Side-chain replacements in a minibinder directed at a HutD-family protein

The target was a HutD-family protein from Rhodanobacteraceae, possibly a single domain of it, with the sequence MSAGPIPVDAWPGGPATSAGEALHPLFGTVTGEPPQGTDDWHWQLALHTLAAGAELPTGPAEPGQITPLDAPLQLHQHDGHSRALLRLQVARGPFTGRALAAEATRVVSLRIREGVAAELIARPLQGPMLLPTGARWMAWLLAGRAEVQWGDTRWPLPVDRPMWLPDDNARRLRIDGGGEVLLLKIDARGVDPLTLDTLG

The starting minibinder had 79 residues and the sequence GYYEYEYDKDMSLGPFAFMFLDYLIEAEGIDENDILYIAARKTDDGVYFIVSFKDNGDYKQRLYYFDFEKRRFELLAEQ

Computed backbone of the complex, before any changes:
């Protein structure tokens, strides 16, 4: 029997942030265990609060995914191309350029190391979403009202509080309700599924 | 291919989403591990489905419709 959703907390031993930050940078592994060293993380999720005119700080070579939560970003490629990334649209790396906030906005970023499969998902929630098995899930209900469902069991999601969803690969999770949701999907490393079965 | 499905019009959207998932795996050959999510919205005449998935490293979305009268899944759009 799976326990219900668990609030996202700072990782033990992770960097402390100043009071008033909405979300600490999170580091993790494919198993969901906290990293054991400075080079032991596989993914990093962060919330950036950008003032008007600020640029999103990005690592130069790492694949990444970003989505603005408020005002759009302007994405400038190093080849001169430019496009708008609208609220809750996800841009997926690798990034070769810069992201500029013309107006103040919060931005969620996901950094992943080579060989790691994780996806940032942001969208309106209008009725049920079915989440596939084989992954670990974080859900952040940005607005509205929703619940997580597993079989006949239901757990409400608090608004504006990131939650780890139940980690039971035996059944698929559903999120049902209305509003706006941001999800983090963390797959096993991008290895052959047969290899994963033999580790079992 | 297209499949005819047994269904109850009064089914909640959860079972429709599972039925669609089976269709994606069996008829479309999409690996569940490549699926990001499935979303469903019921109408009087059928159910709309969105699937978000990876195809050889590309992120794609498809819109399908299950017409209660035709009893088949039909691809309406692909991004």
């Amino acid at each position: 029997m799976s326990a219900g959703p668990i609030p996202v907390d700072a990782w033990p031993g992770g960097p402390a942030t100043s009071a008033g930050e909405a979300l600490h940078p999170l580091f993790g592994t494919v198993t969901g265990e906290p990293p054991q060293g400075t080079d032991d993380w596989h993914w990093q999720l962060a919330l950036h609060t950008l003032a008007a005119g600020a640029e999103l700080p990005t690592g130069p070579a790492e694949p990444g995914q970003i989505t603005p939560l408020d005002a759009p970003l302007q994405l400038h490629q190093h080849d001169g191309h430019s496009r708008a990334l609208l609220r809750l649209q996800v841009a997926r790396g690798p990034f070769t350029g810069r992201a500029l906030a013309a107006e103040a906005t919060r931005v969620v970023s996901l950094r992943i190391r080579e060989g790691v499969a994780a996806e940032l998902i942001a969208r309106p929630l209008q009725g049920p979403m079915l989440l596939p098995t084989g992954a670990r899930w974080m859900a952040w209900l940005l607005a509205g009202r929703a619940e997580v469902q597993w079989g006949d069991t239901r757990w409400p999601l608090p608004v504006d509080r990131p939650m780890w969803l139940p980690d039971d690969n035996a059944r698929r999770l559903r999120i049902d309700g209305g509003g706006e949701v941001l999800l983090l999907k963390i797959d096993a490393r991008g290895v052959d599924p047969l290899t994963l079965d033999t580790l079992g | 291919g297209y499949y005819e499905y047994e269904y109850d019009k009064d089914m909640s959207l959860g079972p429709f989403a599972f039925m669609f998932l089976d269709y994606l795996i069996e008829a479309e050959g999409i690996d569940e591990n490549d699926i990001l999510y499935i979303a469903a919205r019921k109408t009087d005449d059928g159910v709309y489905f969105i699937v978000s998935f990876k195809d050889n490293g590309d992120y794609k979305q498809r819109l399908y419709y299950f017409d209660f009268e035709k009893r088949r899944f039909e691809l309406l759009a692909e991004q």

All structures and outcomes described here were computed, and none was tested by experiment. The site lay mainly on the target's strands, where nonpolar Ile121, Pro128, Met129 and Leu130, with the loop residue Pro132, were bordered by Glu119 and the basic Arg92, Arg123, Arg172, Arg174, Lys185 and Arg189. The binder's first strand paired with the target's backbone at Pro128 and Leu130, its first helix covered Leu130, and the intervening loop reached Thr133, Arg172 and Lys185.

Each design was made from, and compared with, the best one so far, termed the parent sequence. All replacements were in the binder, and residues numbered above 79 belong to the target.

Design 1 combined Y37F and I38V in the first strand and underperformed in silico. Phe37 still lay against the target's Ile121, Arg123 and Met129, but lacked the hydroxyl with which tyrosine had hydrogen-bonded to Arg123. Val38 preserved the backbone pairing with Leu130 while losing isoleucine's side-chain contact there. Either loss may have outweighed a new salt bridge from the binder's Asp31 to Arg189.

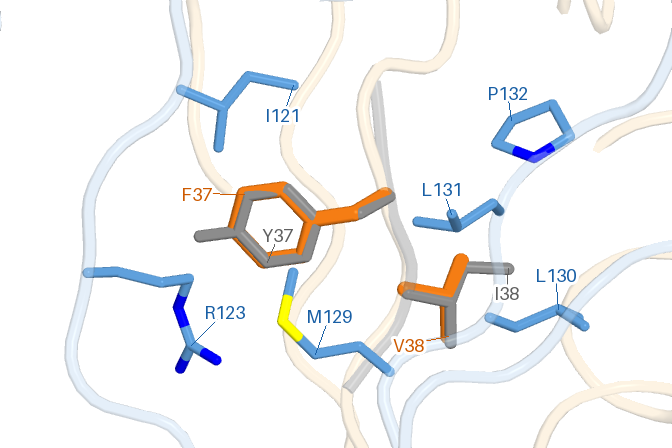
Y37F and I38V near Ile121, Arg123, Met129 and Leu130, with old side chains in gray, new ones in orange and target residues in blue. The close-ups each come from a single predicted structure, whose polar contacts are dashed; a bond that most other predictions lack is treated as absent in the text.

Design 2, with A17Y in the helix and K54R in the second strand, was disfavored by the calculation. Alanine had touched only Leu130, whereas Tyr17 also reached Pro128 and hydrogen-bonded to its backbone. However, the binder's Leu21 lost contact with Leu130, and Arg54, although it kept the salt bridge to Glu119, came close to the like-charged Lys185. Crowding by the ring or charge repulsion could have been responsible.

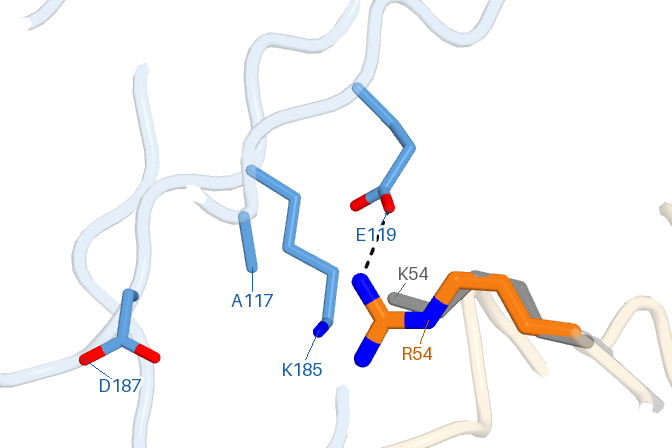
K54R beside the target's Glu119, Lys185 and Asp187.

In design 3, F18D and L36E were predicted to impair binding severely. Phe18 in the helix had rested against Leu130 and Arg172, and Leu36 in the first strand against Glu119 and Ile121. No reliable placement of the binder emerged, so the new contacts were unknown. A carboxylate at position 36 might be repelled by Glu119, but this design could not separate the replacements.

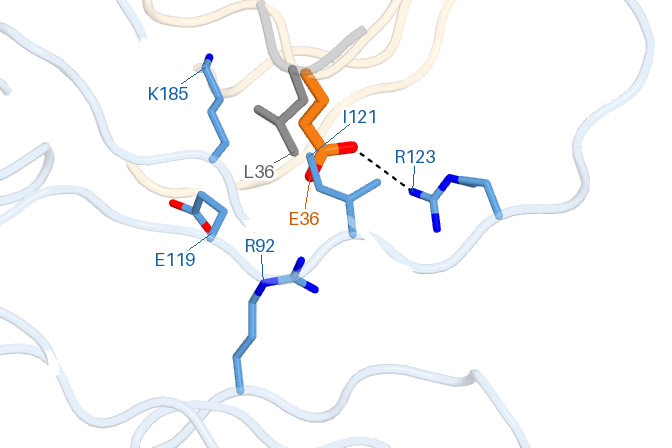
L36E near the target's Glu119, Ile121 and Arg123.

The calculation strongly disfavored design 4, which carried I38Y and A40V. Both original residues had formed backbone hydrogen bonds across the strand pairing, Ile38 with Leu130 and Ala40 with Pro128. The variant could not be positioned with confidence, perhaps because larger side chains held the strands apart.

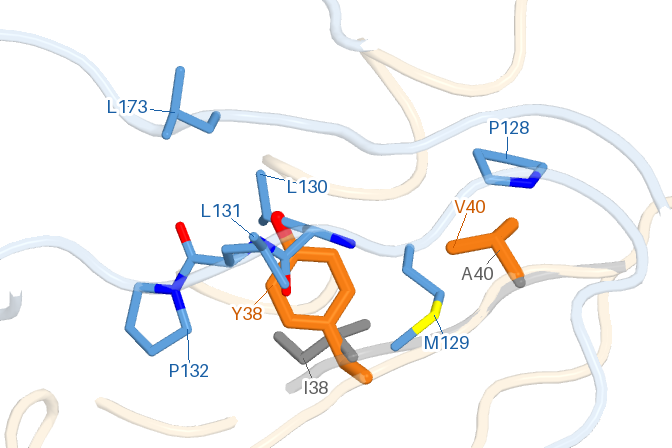
I38Y and A40V, laid onto the earlier design's pose, near the target's Pro128, Met129 and Leu130.

Design 5 introduced A17Q and R71K and was predicted to improve binding. Gln17 retained the contact with Leu130, extended to Pro128 and hydrogen-bonded to its backbone. Tyr17 had done the same, but the slimmer, flexible glutamine did so without costing Leu21 its contact. Position 71, in the fourth strand, made no consistent target contact with either side chain, so Gln17 was the likelier contributor, although it was not tested alone. Both replacements entered the parent sequence.

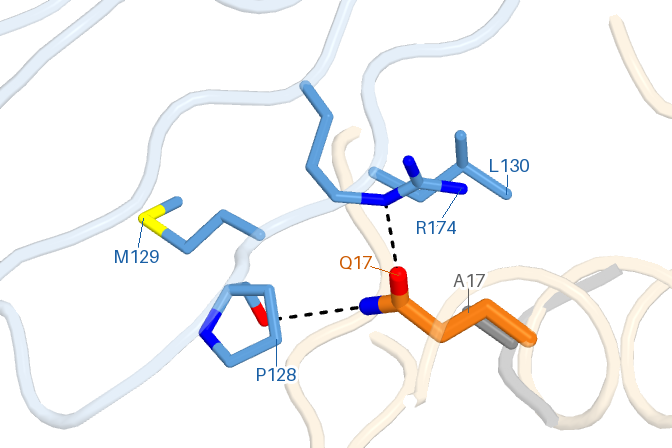
A17Q near the target's Pro128, Leu130 and Arg174.

E32D and Y59F, in design 6, were predicted to be very harmful, and the binding geometry became uncertain. The loop residue Glu32 had lain against Pro132, hydrogen-bonded to the Thr133 backbone and formed a salt bridge with Arg172. Aspartate kept the charge but may have been too short to span these partners. In the third strand, Tyr59 had contacted Arg92 and Glu119, donating a hydrogen bond to the latter that phenylalanine could not supply.

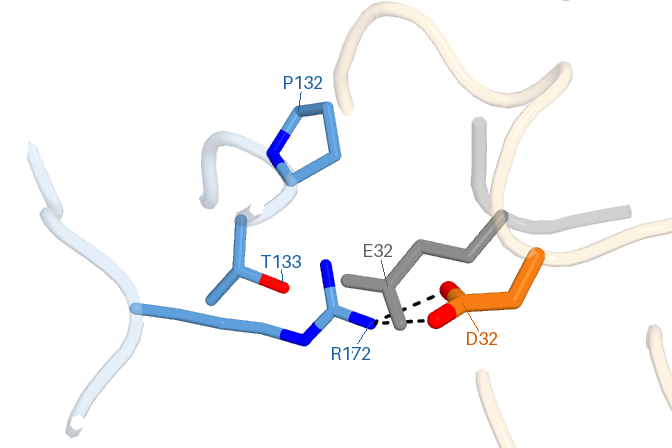
E32D beside the target's Pro132, Thr133 and Arg172.

Design 7, bearing Y3Q and Y59H, underperformed the parent sequence in silico. Position 3, in a loop, had no persistent target contact before or after. His59 preserved tyrosine's contacts and added a hydrogen bond to Arg92, while the backbone of the binder's Ile35 bonded to Lys185. These contacts did not explain the decline.

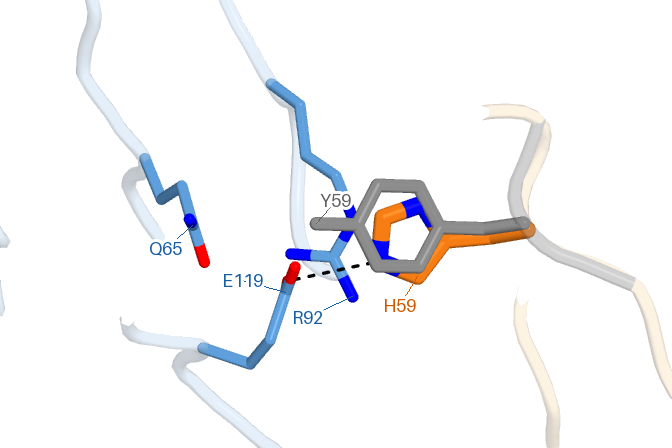
Y59H beside the target's Arg92 and Glu119.

With D34N and Y37R, design 8 was heavily disfavored by the calculation and yielded no dependable model of the complex. Asp34 in the loop had only grazed Arg189, although its charge complemented that residue. Arg37 replaced a ring seated among Ile121, Arg123 and Met129 with a positive charge, which plausibly suited neither the nonpolar neighbors nor the arginine.

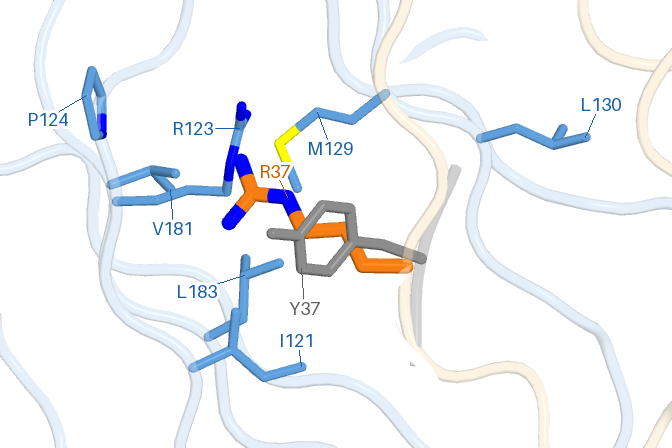
Y37R, laid onto the earlier design's pose, near the target's Ile121, Arg123 and Met129.

Design 9 paired E32W with A40L and was predicted to impair binding greatly. Tryptophan could not reproduce the salt bridge from Glu32 to Arg172, and leucine added bulk where Ala40 had paired with the Pro128 backbone. Either might have disrupted the interface, for which no trustworthy arrangement was found.

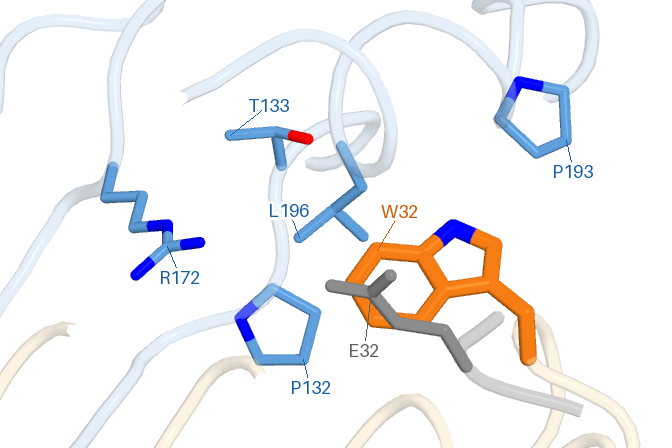
E32W near the target's Pro132, Thr133 and Arg172.

In design 10, Y37V and I38F underperformed in silico by a wide margin, leaving the binder's position unresolved. Valine was probably too small to cover Ile121 and Met129 as tyrosine had, and could not hydrogen-bond to Arg123. Phenylalanine placed a rigid ring where isoleucine had fitted against Leu130.

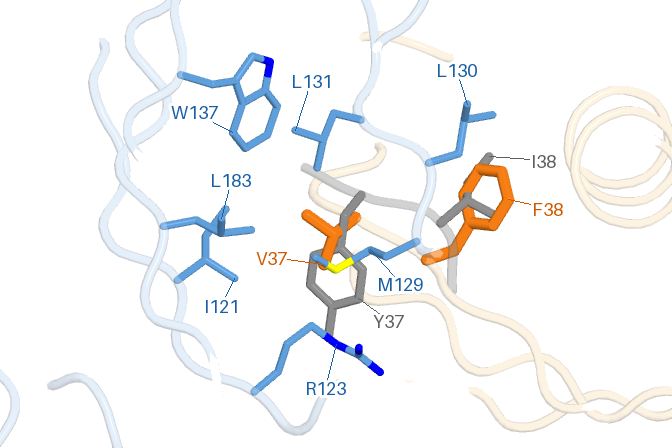
Y37V and I38F near the target's Ile121, Arg123, Met129 and Leu130.

Y3T and E32V, in design 11, were predicted to be highly harmful. Position 3 again had no lasting contact with the target. Val32 merely brushed Pro132, and glutamate's bonds to Thr133 and Arg172 were gone. Since every variant that replaced Glu32 had fared far worse, its combination of length and charge appeared important.

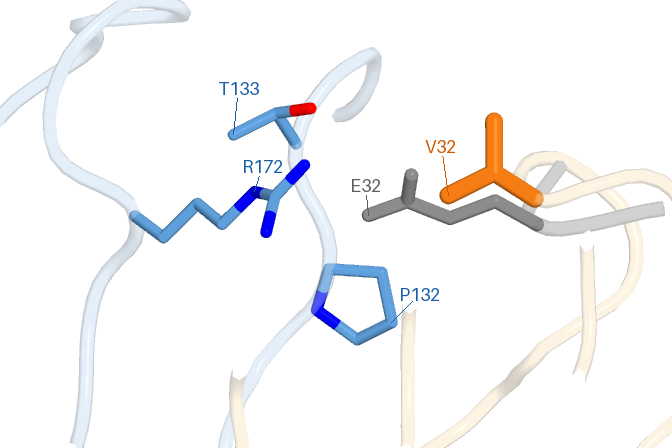
E32V beside the target's Pro132, Thr133 and Arg172.

Design 12, carrying F18D and N33K, was favored by the calculation. In place of phenylalanine's contact with Leu130, Asp18 formed salt bridges with Arg172 and Arg174. Asn33 in the loop had rested against Arg189; Lys33 brought a like charge near that residue but bonded through its backbone to Lys185. The binder also gained hydrogen bonds from the Gly14 backbone to Arg174 and from Glu32 to Thr133, while Ala40 lost its pairing with Pro128.

Charge complementarity at position 18 was a plausible source of the gain. It also cast suspicion on L36E in design 3, although the parent sequences differed. Both F18D and N33K were carried forward.

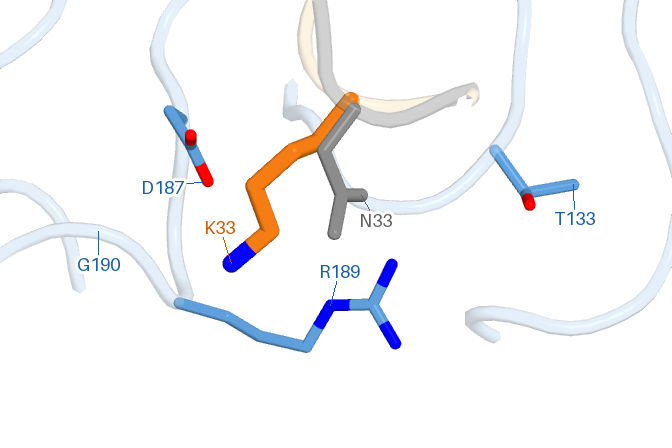
N33K near the target's Thr133, Asp187 and Arg189.

With I35V and A39L, design 13 outperformed the parent sequence in silico. Val35 in the loop maintained isoleucine's contact with Pro132. In the first strand, Ala39 had scarcely reached Arg123 and Pro128, whereas Leu39 settled against Met129, and the binder's Lys33 now lay against Arg189. Better coverage of the nonpolar methionine may have accounted for the gain, and the pair was retained.

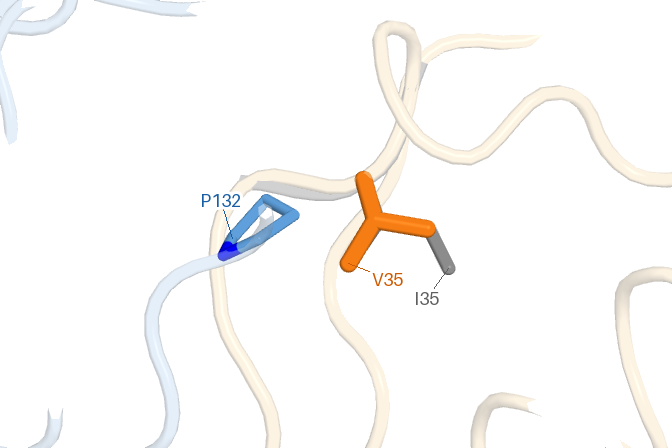
I35V beside the target's Pro132.

Design 14 combined I38F with Y59Q and was predicted to impair binding drastically. No credible docked structure was obtained. An aromatic ring again replaced the isoleucine at Leu130, while glutamine removed the ring that had lain against Arg92 and Glu119, so the cost could not be assigned to either.

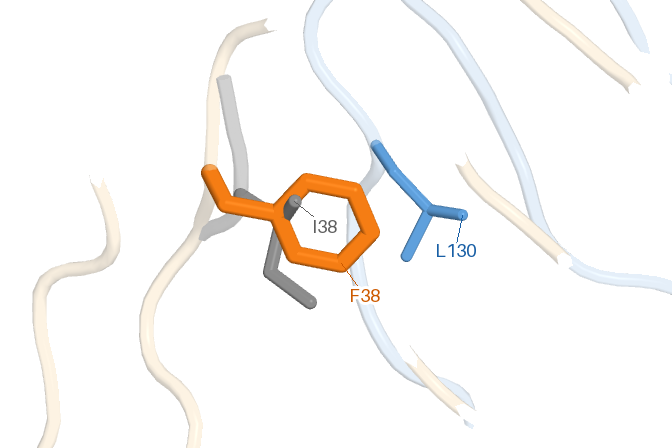
I38F beside the target's Leu130.

The calculation strongly disfavored E32D with I38F in design 15, and the binding mode was undefined. The shorter acid presumably compromised the contacts with Thr133 and Arg172, and the ring those with Leu130. Every aromatic replacement of Ile38 had accompanied a large decline, suggesting limited room there, though none was made alone.

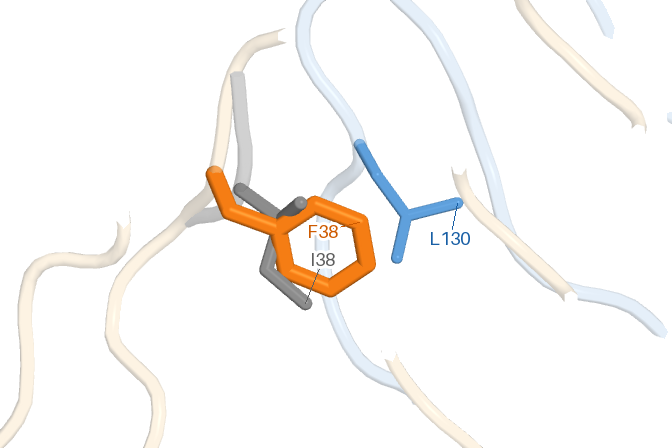
I38F and the neighboring target residue Leu130.

In design 16, V35P and Y37R were predicted to be severely harmful, and the model gave no secure orientation. Val35 had contacted Pro132, and proline may have distorted the loop just before the pairing strand. Arg37 once more substituted a positive charge for the tyrosine that had bonded to Arg123.

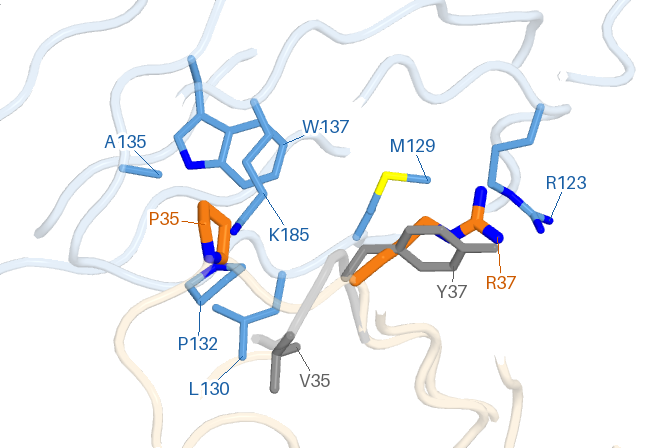
V35P and Y37R, laid onto the earlier design's pose, near the target's Arg123, Met129 and Pro132.

Design 17, with L13I and L39V, was predicted to be harmless but brought no gain. Ile13 in the helix kept leucine's contact with Pro128, and Val39 still reached Met129, although the binder's Gln17 no longer lay against Pro128. Both positions appeared to tolerate another branched aliphatic residue. The parent sequence was unchanged.

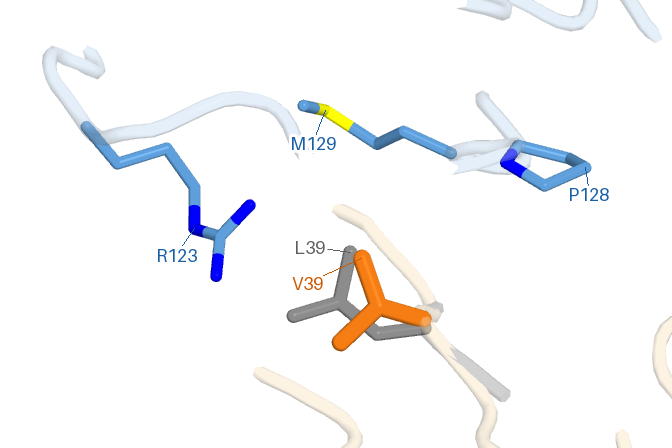
L39V near the target's Arg123, Pro128 and Met129.

K33H and Y59F, in design 18, performed about as well as the parent sequence in silico and were not adopted. His33 kept the backbone bond to Lys185 and the contact with Arg189, shed lysine's charge conflict, touched Gly134 and hydrogen-bonded to Asp187. The binder's Val35 backbone also bonded to Lys185. Phe59 remained against Arg92 and Glu119 but lost the hydrogen bond. Gains and losses may have canceled, and the tolerance of Y59F here pointed toward E32D as the main liability in design 6.

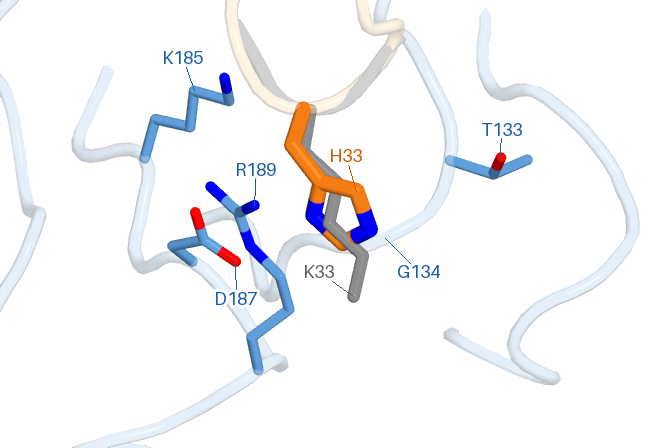
K33H near the target's Gly134, Lys185, Asp187 and Arg189.

The best overall was design 13, which contained A17Q, F18D, N33K, I35V, A39L and R71K. It far outperformed the starting minibinder in silico, and its interface was predicted with confidence. Its sequence was GYYEYEYDKDMSLGPFQDMFLDYLIEAEGIDEKDVLYILARKTDDGVYFIVSFKDNGDYKQRLYYFDFEKKRFELLAEQ

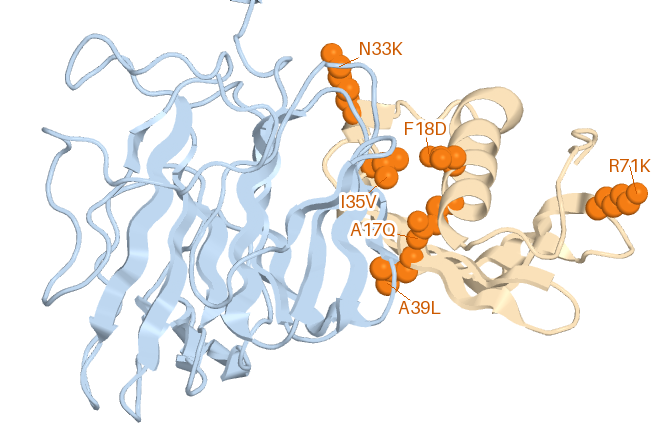
The final complex, with the target in pale blue, the binder in pale orange and side chains that differ from the start as orange spheres.

Allowing for the paired replacements, the predictions favored a strand aligned with the target's Met129 and Leu130. On the binder, this meant leucine at 36 against Ile121, tyrosine at 37 bonded to Arg123, isoleucine at 38 against Leu130, and leucine or valine at 39 against Met129. Around that core, the preferred designs had aliphatic residues at 13, 21 and 35, glutamine at 17 reaching the Pro128 backbone, aspartate at 18 facing Arg172 and Arg174, and glutamate at 32 spanning Thr133 and Arg172. Lys54 and a six-membered aromatic ring at 59 addressed Glu119, while position 33 accepted lysine or histidine. The calculations argued against shortening or neutralizing Glu32, enlarging positions 38 and 40, introducing proline at 35, and placing an acid at 36 or an arginine at 37.